# Designing a minibinder against an ATP-binding protein from Actinomycetaceae

Target sequence: MIIQIGITGVTRELSFEVKMSEDELFSKVREALEGKTNLEFTDAKERRVIIPSDKLGYVLVAESKRGPVGFTV

Starting binder sequence: SRDERFEEQIRQVRRALRRILEEGARAARFNAIDLQPGQVAALRELLREVRAVARRARLRRVEFFVADDEGAVFLDDDELEEYLRRRS

The predicted pose of the binder on its target:
Amino acid sequence: MIIQIGITGVTRELSFEVKMSEDELFSKVREALEGKTNLEFTDAKERRVIIPSDKLGYVLVAESKRGPVGFTV
Amino acid sequence: SRDERFEEQIRQVRRALRRILEEGARAARFNAIDLQPGQVAALRELLREVRAVARRARLRRVEFFVADDEGAVFLDDDELEEYLRRRS
């Protein structure tokens, strides 16, 4: 699943591939925002991602069409 | 200030809308919106923009995280409209 995260104060959004479901992702986002903690997850390349909840501008779940076509552009 | 924070939150929502129109998405969640009484009209205008984009892009999930003096809550677009009506 491809997600895009807008960071407060940064014009460039971040893009990640993750193996979790949409519901799992949004539960993690809810927990981080409600608890004022970090959004934390591991991407599909096994890299740890940590984003303070006060820096989250938005989270988008991309169309299920993904990177194979997108990486050429 | 809280006015500057609200304006940044609105700007972030509009950036997300532009991305959705250009590249598509199936779900969106927008971060905390710190709502003060003078900001209800602006947030209602933003909700109109979000709904127009959601219809065009056929988003199946749009959520807002809203914080006010009584706490913080996640609202979908229908719940947010009712929330804003109660505060008007």
């Amino acid at each position: 699943m491809i997600i895009q995260i807008g960071i407060t104060g940064v014009t460039r959004e971040l893009s990640f591939e993750v193996k979790m479901s949409e519901d799992e992702l949004f539960s993690k986002v809810r927990e981080a925002l409600e608890g004022k903690t970090n959004l934390e997850f591991t991407d599909a390349k096994e890299r740890r991602v940590i984003i303070p909840s006060d820096k989250l501008g938005y989270v988008l779940v991309a169309e299920s069409k993904r990177g194979p076509v997108g990486f050429t552009v | 200030s809280r006015d500057e924070r609200f304006e940044e939150q609105i700007r972030q929502v509009r950036r997300a809308l532009r991305r959705i129109l250009e590249e598509g998405a199936r779900a969106a969640r927008f971060n905390a919106i710190d709502l003060q009484p003078g900001q209800v009209a602006a947030l209602r205008e933003l909700l109109r923009e979000v709904r127009a984009v959601a219809r065009r892009a056929r988003l199946r999930r749009v959520e807002f995280f809203v914080a006010d003096d009584e706490g913080a809550v996640f609202l979908d677009d229908d719940e947010l409209e009712e929330y804003l009506r109660r505060r008007s």

However plausible they look, the structures and binding effects described here are computed predictions, not measurements.

## Variant 1: Gln9Asn

Each variant is compared with the template, the best design so far, which is initially the starting binder. In the binder's first helix, Gln9 makes no steady target contact. Gln9Asn — predicted call: no difference.

Asn9 only grazes target Thr8, which apparently adds little. The change is not kept.

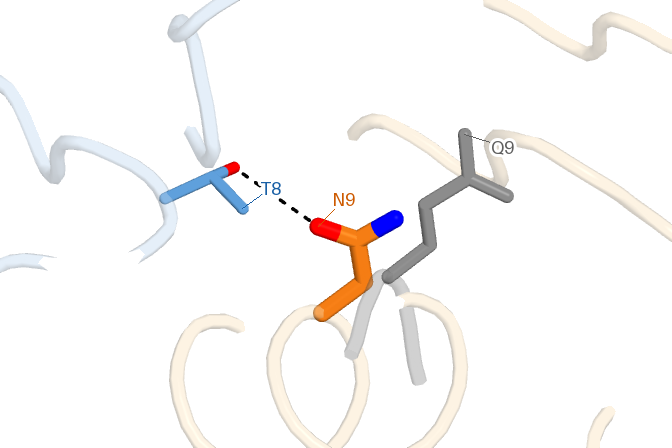
Gln9Asn near target Thr8, with the old side chain in gray, the new one in orange and target residues in blue. Here and below, any dashes link polar atoms that lie close in one sampled model; the discussion ignores those that don't recur across predictions.

## Variant 2: Phe65Met

The binder is altered by Phe65Met, in its second strand, where the ring rests on target Leu33 and Glu34. Its predicted grip stays about as it was.

Met65 retains the Leu33 contact but not the one with Glu34, suggesting that an aromatic ring is unnecessary here. The template is unchanged.

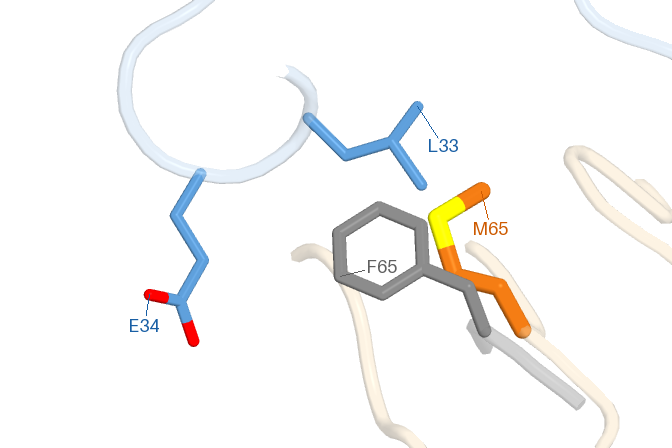
Phe65Met with target Leu33 and Glu34.

## Variant 3: Gln12Ala

Binder Gln12, in the first helix, hydrogen-bonds to the backbone of target Ile7. Computationally, the binder carrying Gln12Ala binds comparably to the template.

Alanine gives up that bond and only brushes target Gly57 and Tyr58. Binder Arg15 now bonds to the Ile7 backbone, which may compensate. Gln12 stays.

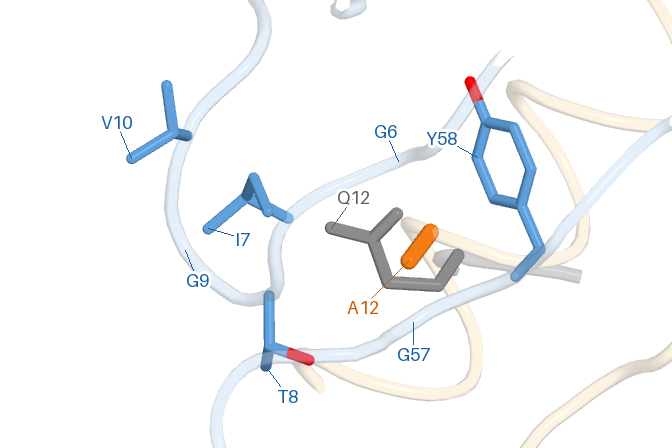
Gln12Ala among target residues including Ile7, Gly57 and Tyr58.

## Variant 4: Phe74Pro

In the binder's third strand, Phe74 lies against target Arg30 and Leu33. Phe74Pro — predicted call: worse.

The variant cannot be placed reliably on the target, so its contacts are unknown. Proline removes the large ring and lacks the backbone NH used in strand pairing, and either loss could be responsible. Phe74 stays.

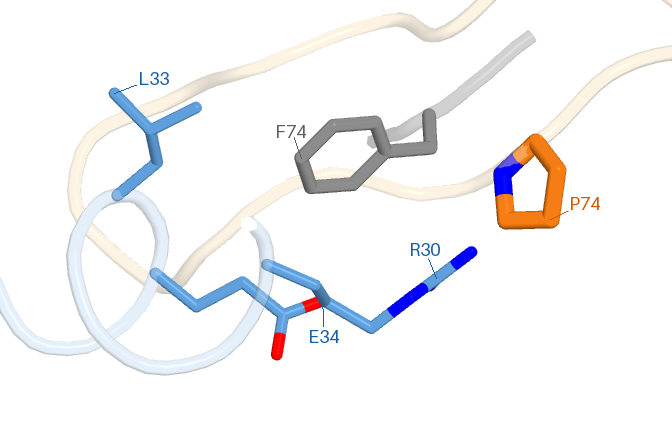
Phe74Pro laid onto the template's pose, with target Arg30, Leu33 and Glu34.

## Variant 5: Asp77Leu

The binder is altered by Asp77Leu, at a third-helix position with no steady target contact. Its modelled grip is essentially unchanged.

Leu77 does not engage the target either, and a hydrophobic side chain presumably needs a partner to be useful. The change is set aside.

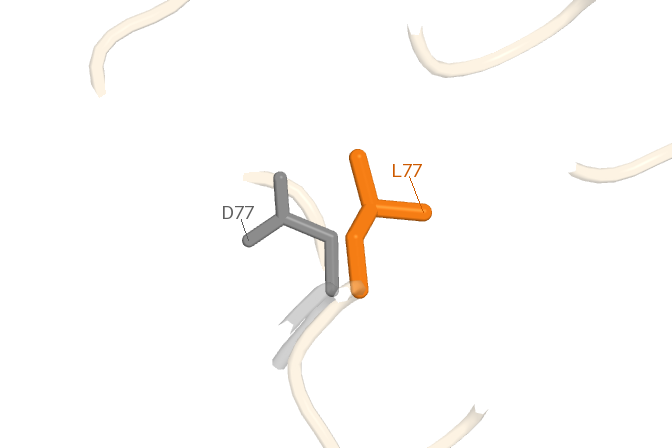
Asp77Leu, with no target residue close enough to draw.

## Variant 6: Arg29Leu

Binder Arg29, in the first strand, packs on target Phe26, hydrogen-bonds to its backbone, and pairs backbone to backbone with target Val59. It also sits near the like charge of target Arg30. Computationally, the binder carrying Arg29Leu binds far more favorably than the template.

Leu29 preserves the strand pairing and packs on target Phe26 and Val29. Binder Glu63 gains contact with Phe26 and a salt bridge to Arg30. The likely explanation is that leucine suits this hydrophobic patch while removing a repulsion between positive charges. This variant becomes the template.

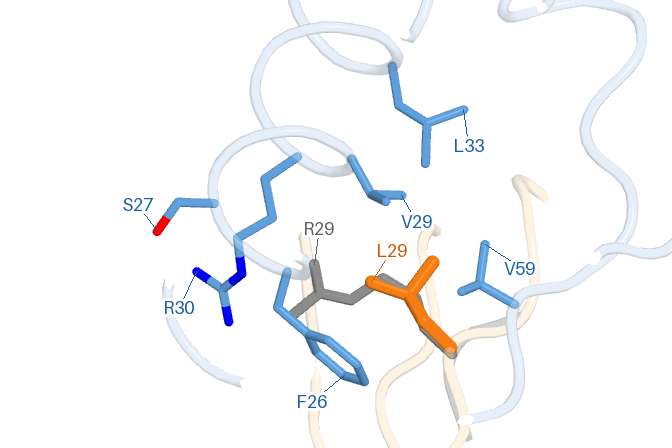
Arg29Leu among target residues including Phe26, Val29, Arg30 and Val59.

## Variant 7: Arg61Lys

In the binder's second strand, Arg61 forms salt bridges with target Glu22 and Asp23, touches target Phe26 and lies near the like-charged target Arg30. Arg61Lys — predicted call: no difference.

Lys61 loses the Glu22 bridge but keeps the other interactions. Either positive side chain seems adequate beside these acids. Arg61 stays.

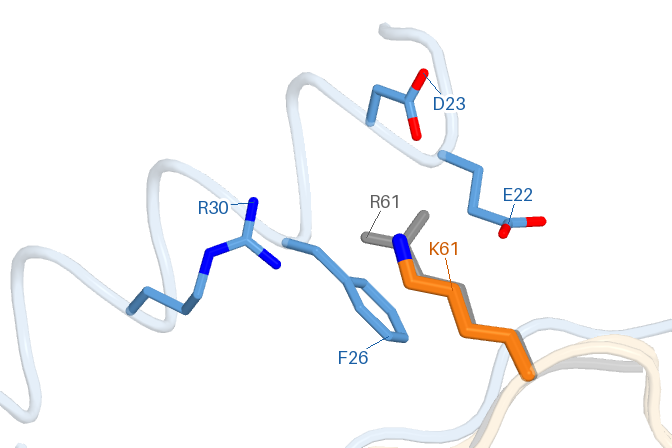
Arg61Lys with target Glu22, Asp23, Phe26 and Arg30.

## Variant 8: Ile20Gln

The binder is altered by Ile20Gln, where its first helix packs on target Leu60. Its predicted grip is greatly loosened.

Gln20 makes no steady target contact, and a new salt bridge from binder Arg26 to target Glu63 does not make up for it. A polar amide is probably a poor cover for the hydrophobic Leu60. Ile20 stays.

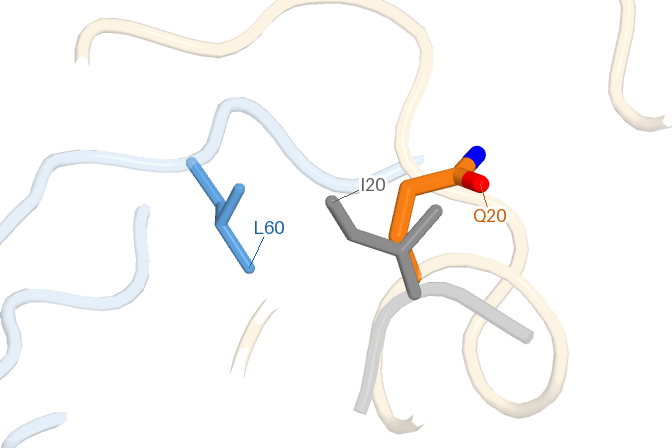
Ile20Gln with target Leu60.

## Variant 9: Arg15Tyr

Binder Arg15, in the first helix, rests on target Thr11. Computationally, the binder carrying Arg15Tyr binds about as well as the template.

Tyr15 packs on target Tyr58 instead, while binder Arg26 loses its salt bridge to target Glu22. The gains and losses appear to balance, and the template stands.

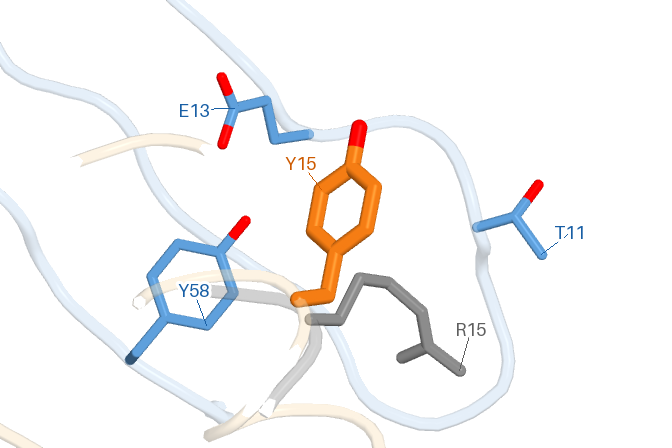
Arg15Tyr with target Thr11, Glu13 and Tyr58.

## Variant 10: Ala16Leu

Binder Ala16 sits in the first helix against target Tyr58. Ala16Leu — predicted call: worse.

Leu16 reaches both Tyr58 and target Leu60, but binder Arg19 stops packing on target Glu13, and binder Arg61 loses its bridge to target Glu22. The extra bulk may shift the helix in an already tight space. Ala16 stays.

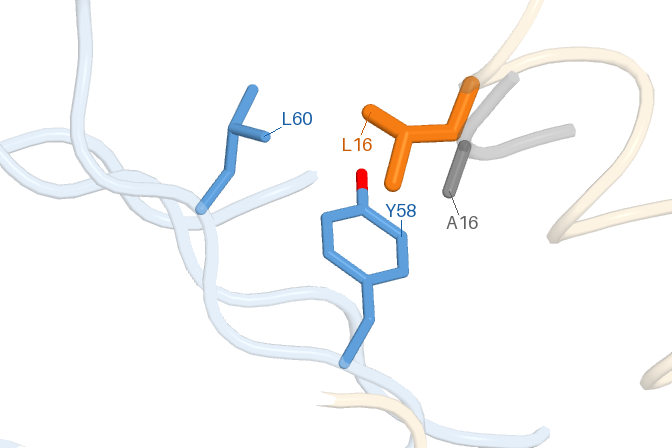
Ala16Leu with target Tyr58 and Leu60.

## Variant 11: Phe65Val

The binder is altered by Phe65Val, where the second-strand ring now packs only on target Leu33. Its predicted grip is tightened.

Val65 keeps that contact. Elsewhere, binder Glu8 packs on target Thr8, binder Gln12 packs on target Gly57, and binder Arg15 bonds to the backbone of target Val10. Phenylalanine and methionine also reach Leu33, so valine's advantage may lie in its compact, branched shape, which suits a strand. This variant becomes the template.

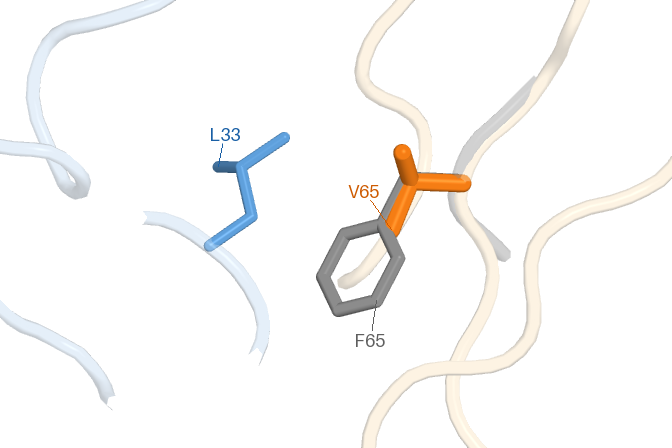
Phe65Val with target Leu33.

## Variant 12: Ala28Val

Binder Ala28, in the first strand, lightly touches target Phe26, Val59 and Leu60. Computationally, the binder carrying Ala28Val binds less favorably than the template.

Val28 packs on Leu60, but binder Ala16 loses its own contact with that residue. As at position 16, a larger side chain may crowd its neighbors. The change is dropped.

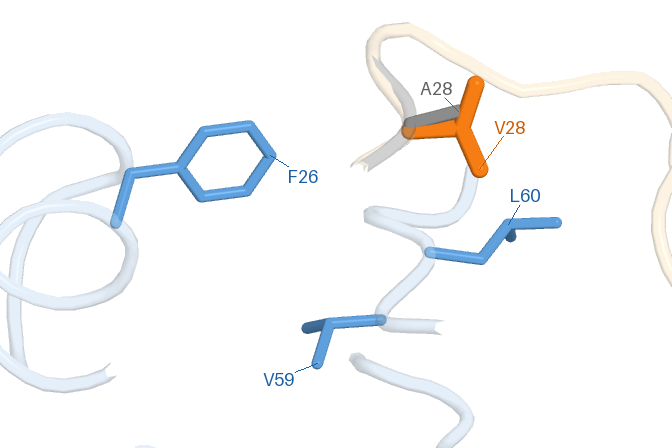
Ala28Val with target Phe26, Val59 and Leu60.

## Variant 13: Asn31Val

In the binder's first strand, Asn31 hydrogen-bonds to the backbone of target Leu56, and both packs on and pairs backbones with target Gly57. Asn31Val — predicted call: far worse.

Val31 makes only glancing contact with Gly57. Its side chain cannot hydrogen-bond, and the backbone pairing disappears too, suggesting that asparagine secures this end of the strand. Asn31 stays.

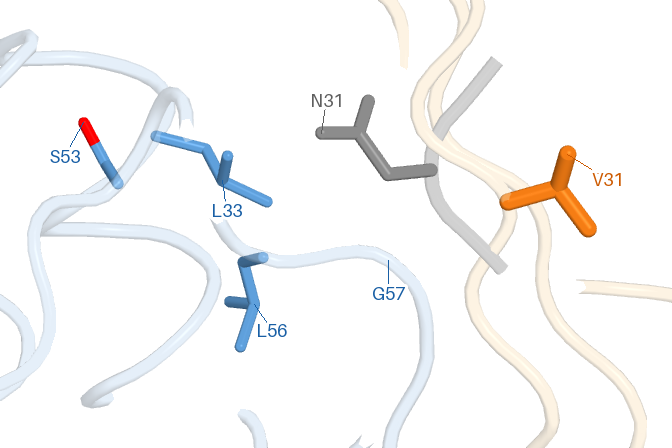
Asn31Val with target Leu33, Ser53, Leu56 and Gly57.

## Variant 14: Glu23Asn

The binder is altered by Glu23Asn, at a first-helix position without steady target contact. Its modelled grip is loosened.

Asn23 finds no partner either, and binder Arg19 comes away from target Leu60. The cause may be indirect, since asparagine favors helices less than glutamate does. Glu23 stays.

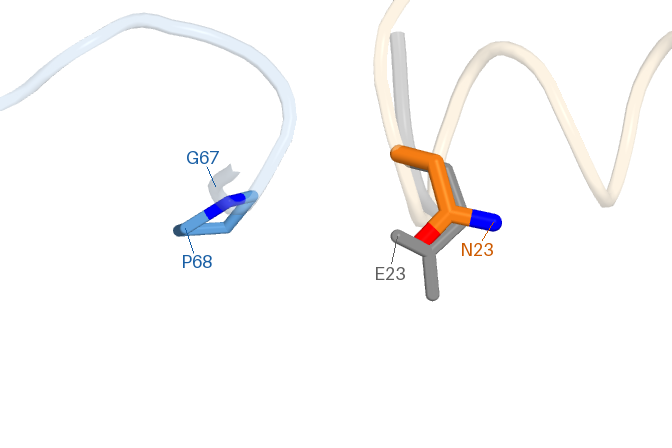
Glu23Asn near target Gly67 and Pro68.

## Variant 15: Gln12Ala

In the current template, binder Gln12 bonds to the backbone of target Ile7 and also packs on target Thr8, Gly57 and Tyr58. Computationally, the binder carrying Gln12Ala binds less favorably than this template.

Ala12 retains only the Tyr58 contact, and this time binder Arg15 does not take over the Ile7 bond. The change made no difference earlier, but glutamine now appears to have more to lose. Gln12 stays.

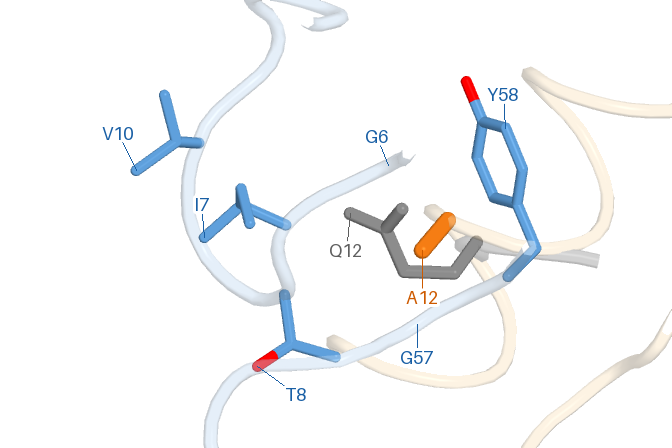
Gln12Ala among target residues including Ile7, Thr8, Gly57 and Tyr58.

## Variant 16: Arg15Trp

Binder Arg15 now bonds to the backbones of target Val10 and Thr11 and packs on Thr11. Arg15Trp — predicted call: worse.

Trp15 keeps the Thr11 bond and reaches target Tyr58, but the Val10 bond is lost, and binder Ala16 and Arg19 both leave target Leu60. Tyrosine was tolerated on an earlier template, so the cost may reflect tryptophan's greater bulk or arginine's expanded role. Arg15 stays.

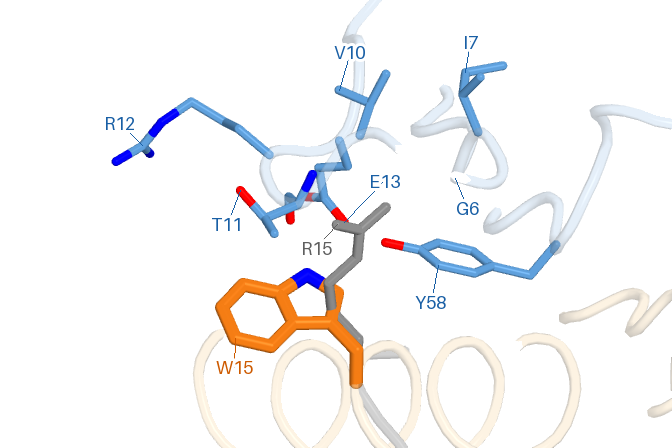
Arg15Trp among target residues including Val10, Thr11 and Tyr58.

## Variant 17: Arg48Ala

The binder is altered by Arg48Ala, in its second helix, away from the target. Its predicted grip is loosened.

Ala48 is equally remote, yet binder Gln12 loses contact with target Gly57, and binder Arg15 with target Val10. The contacts do not reveal how this distant change acts. It is not kept.

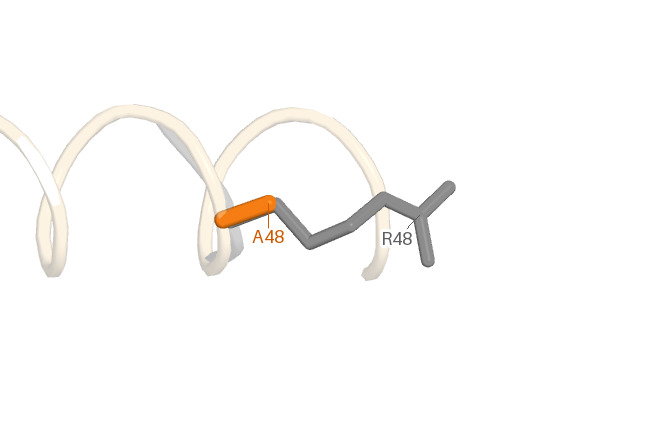
Arg48Ala, with no target residue near enough to show.

## Variant 18: Gln9Asn

Binder Gln9, in the first helix, still has no steady target contact. Computationally, the binder carrying Gln9Asn binds less favorably than the current template.

Asn9 again just grazes target Thr8. The contacts do not explain why a previously neutral change now carries a cost. Gln9 stays.

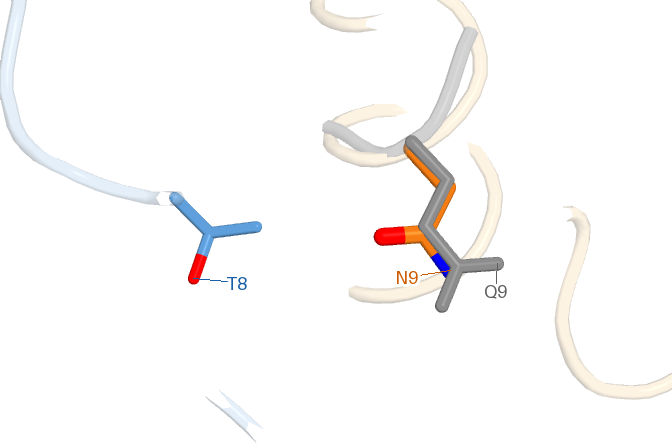
Gln9Asn beside target Thr8.

## Variant 19: Glu23Ser

Binder Glu23, in the first helix, remains without a steady target partner. Glu23Ser — predicted call: worse.

Ser23 only brushes target Glu63. Like asparagine, serine removes a negative charge and is a weaker helix former, so either property could underlie both results. Glu23 stays.

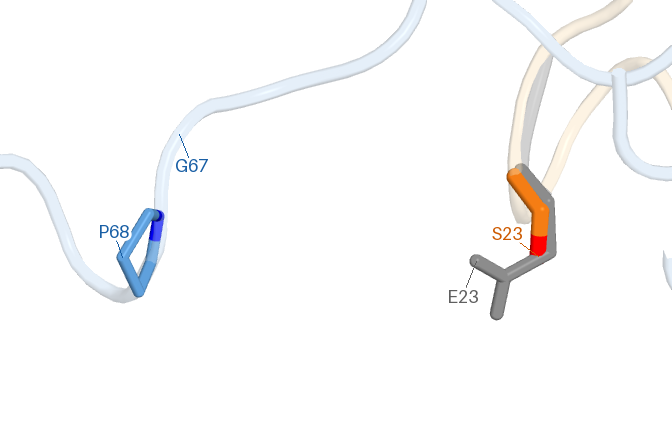
Glu23Ser near target Gly67 and Pro68.

## The final design and what the target wants

The best design carries Arg29Leu and Phe65Val. It has a confidently modelled interface and is predicted to bind far better than the starting binder.

Final sequence: SRDERFEEQIRQVRRALRRILEEGARAALFNAIDLQPGQVAALRELLREVRAVARRARLRRVEFVVADDEGAVFLDDDELEEYLRRRS

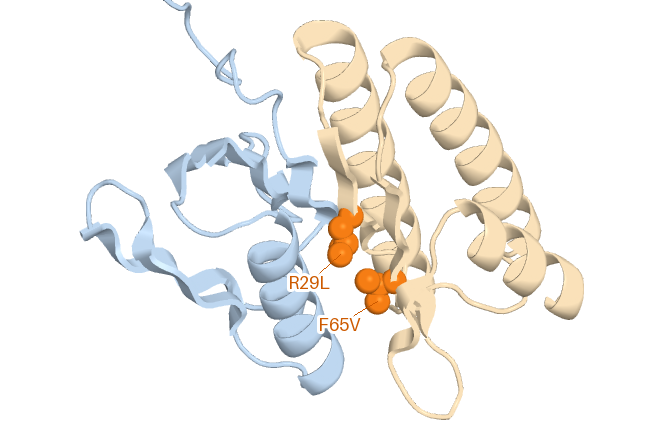
The final complex, with the target in pale blue, the binder in pale orange and the changed side chains as orange spheres.

The predictions favor a binder strand that pairs with the target's backbone at Gly57, Val59 and Val61, with binder Asn31 also bonding to the backbone of target Leu56.

Against the target's helix, they favor hydrophobic side chains: binder Leu29 on target Phe26 and Val29, and binder Val65 and Phe74 on target Leu33. Complementary charges border this patch, with arginine or lysine at binder position 61 near target Glu22 and Asp23, and binder Glu63 opposite target Arg30.

Around target Tyr58 and Leu60, the favored arrangement is a hydrophobic Ile20 on the binder, with small alanines at positions 16 and 28. Binder Gln12 and Arg15 supply hydrogen bonds to the target's backbone at Ile7, Val10 and Thr11.

The predictions argue against a positive charge at binder position 29, a polar residue at 20, valine at 31, added bulk at 16 or 28, tryptophan at 15 and proline at 74. They also favor leaving binder Gln9, Glu23 and Arg48 in place, even though these make no steady contact with the target.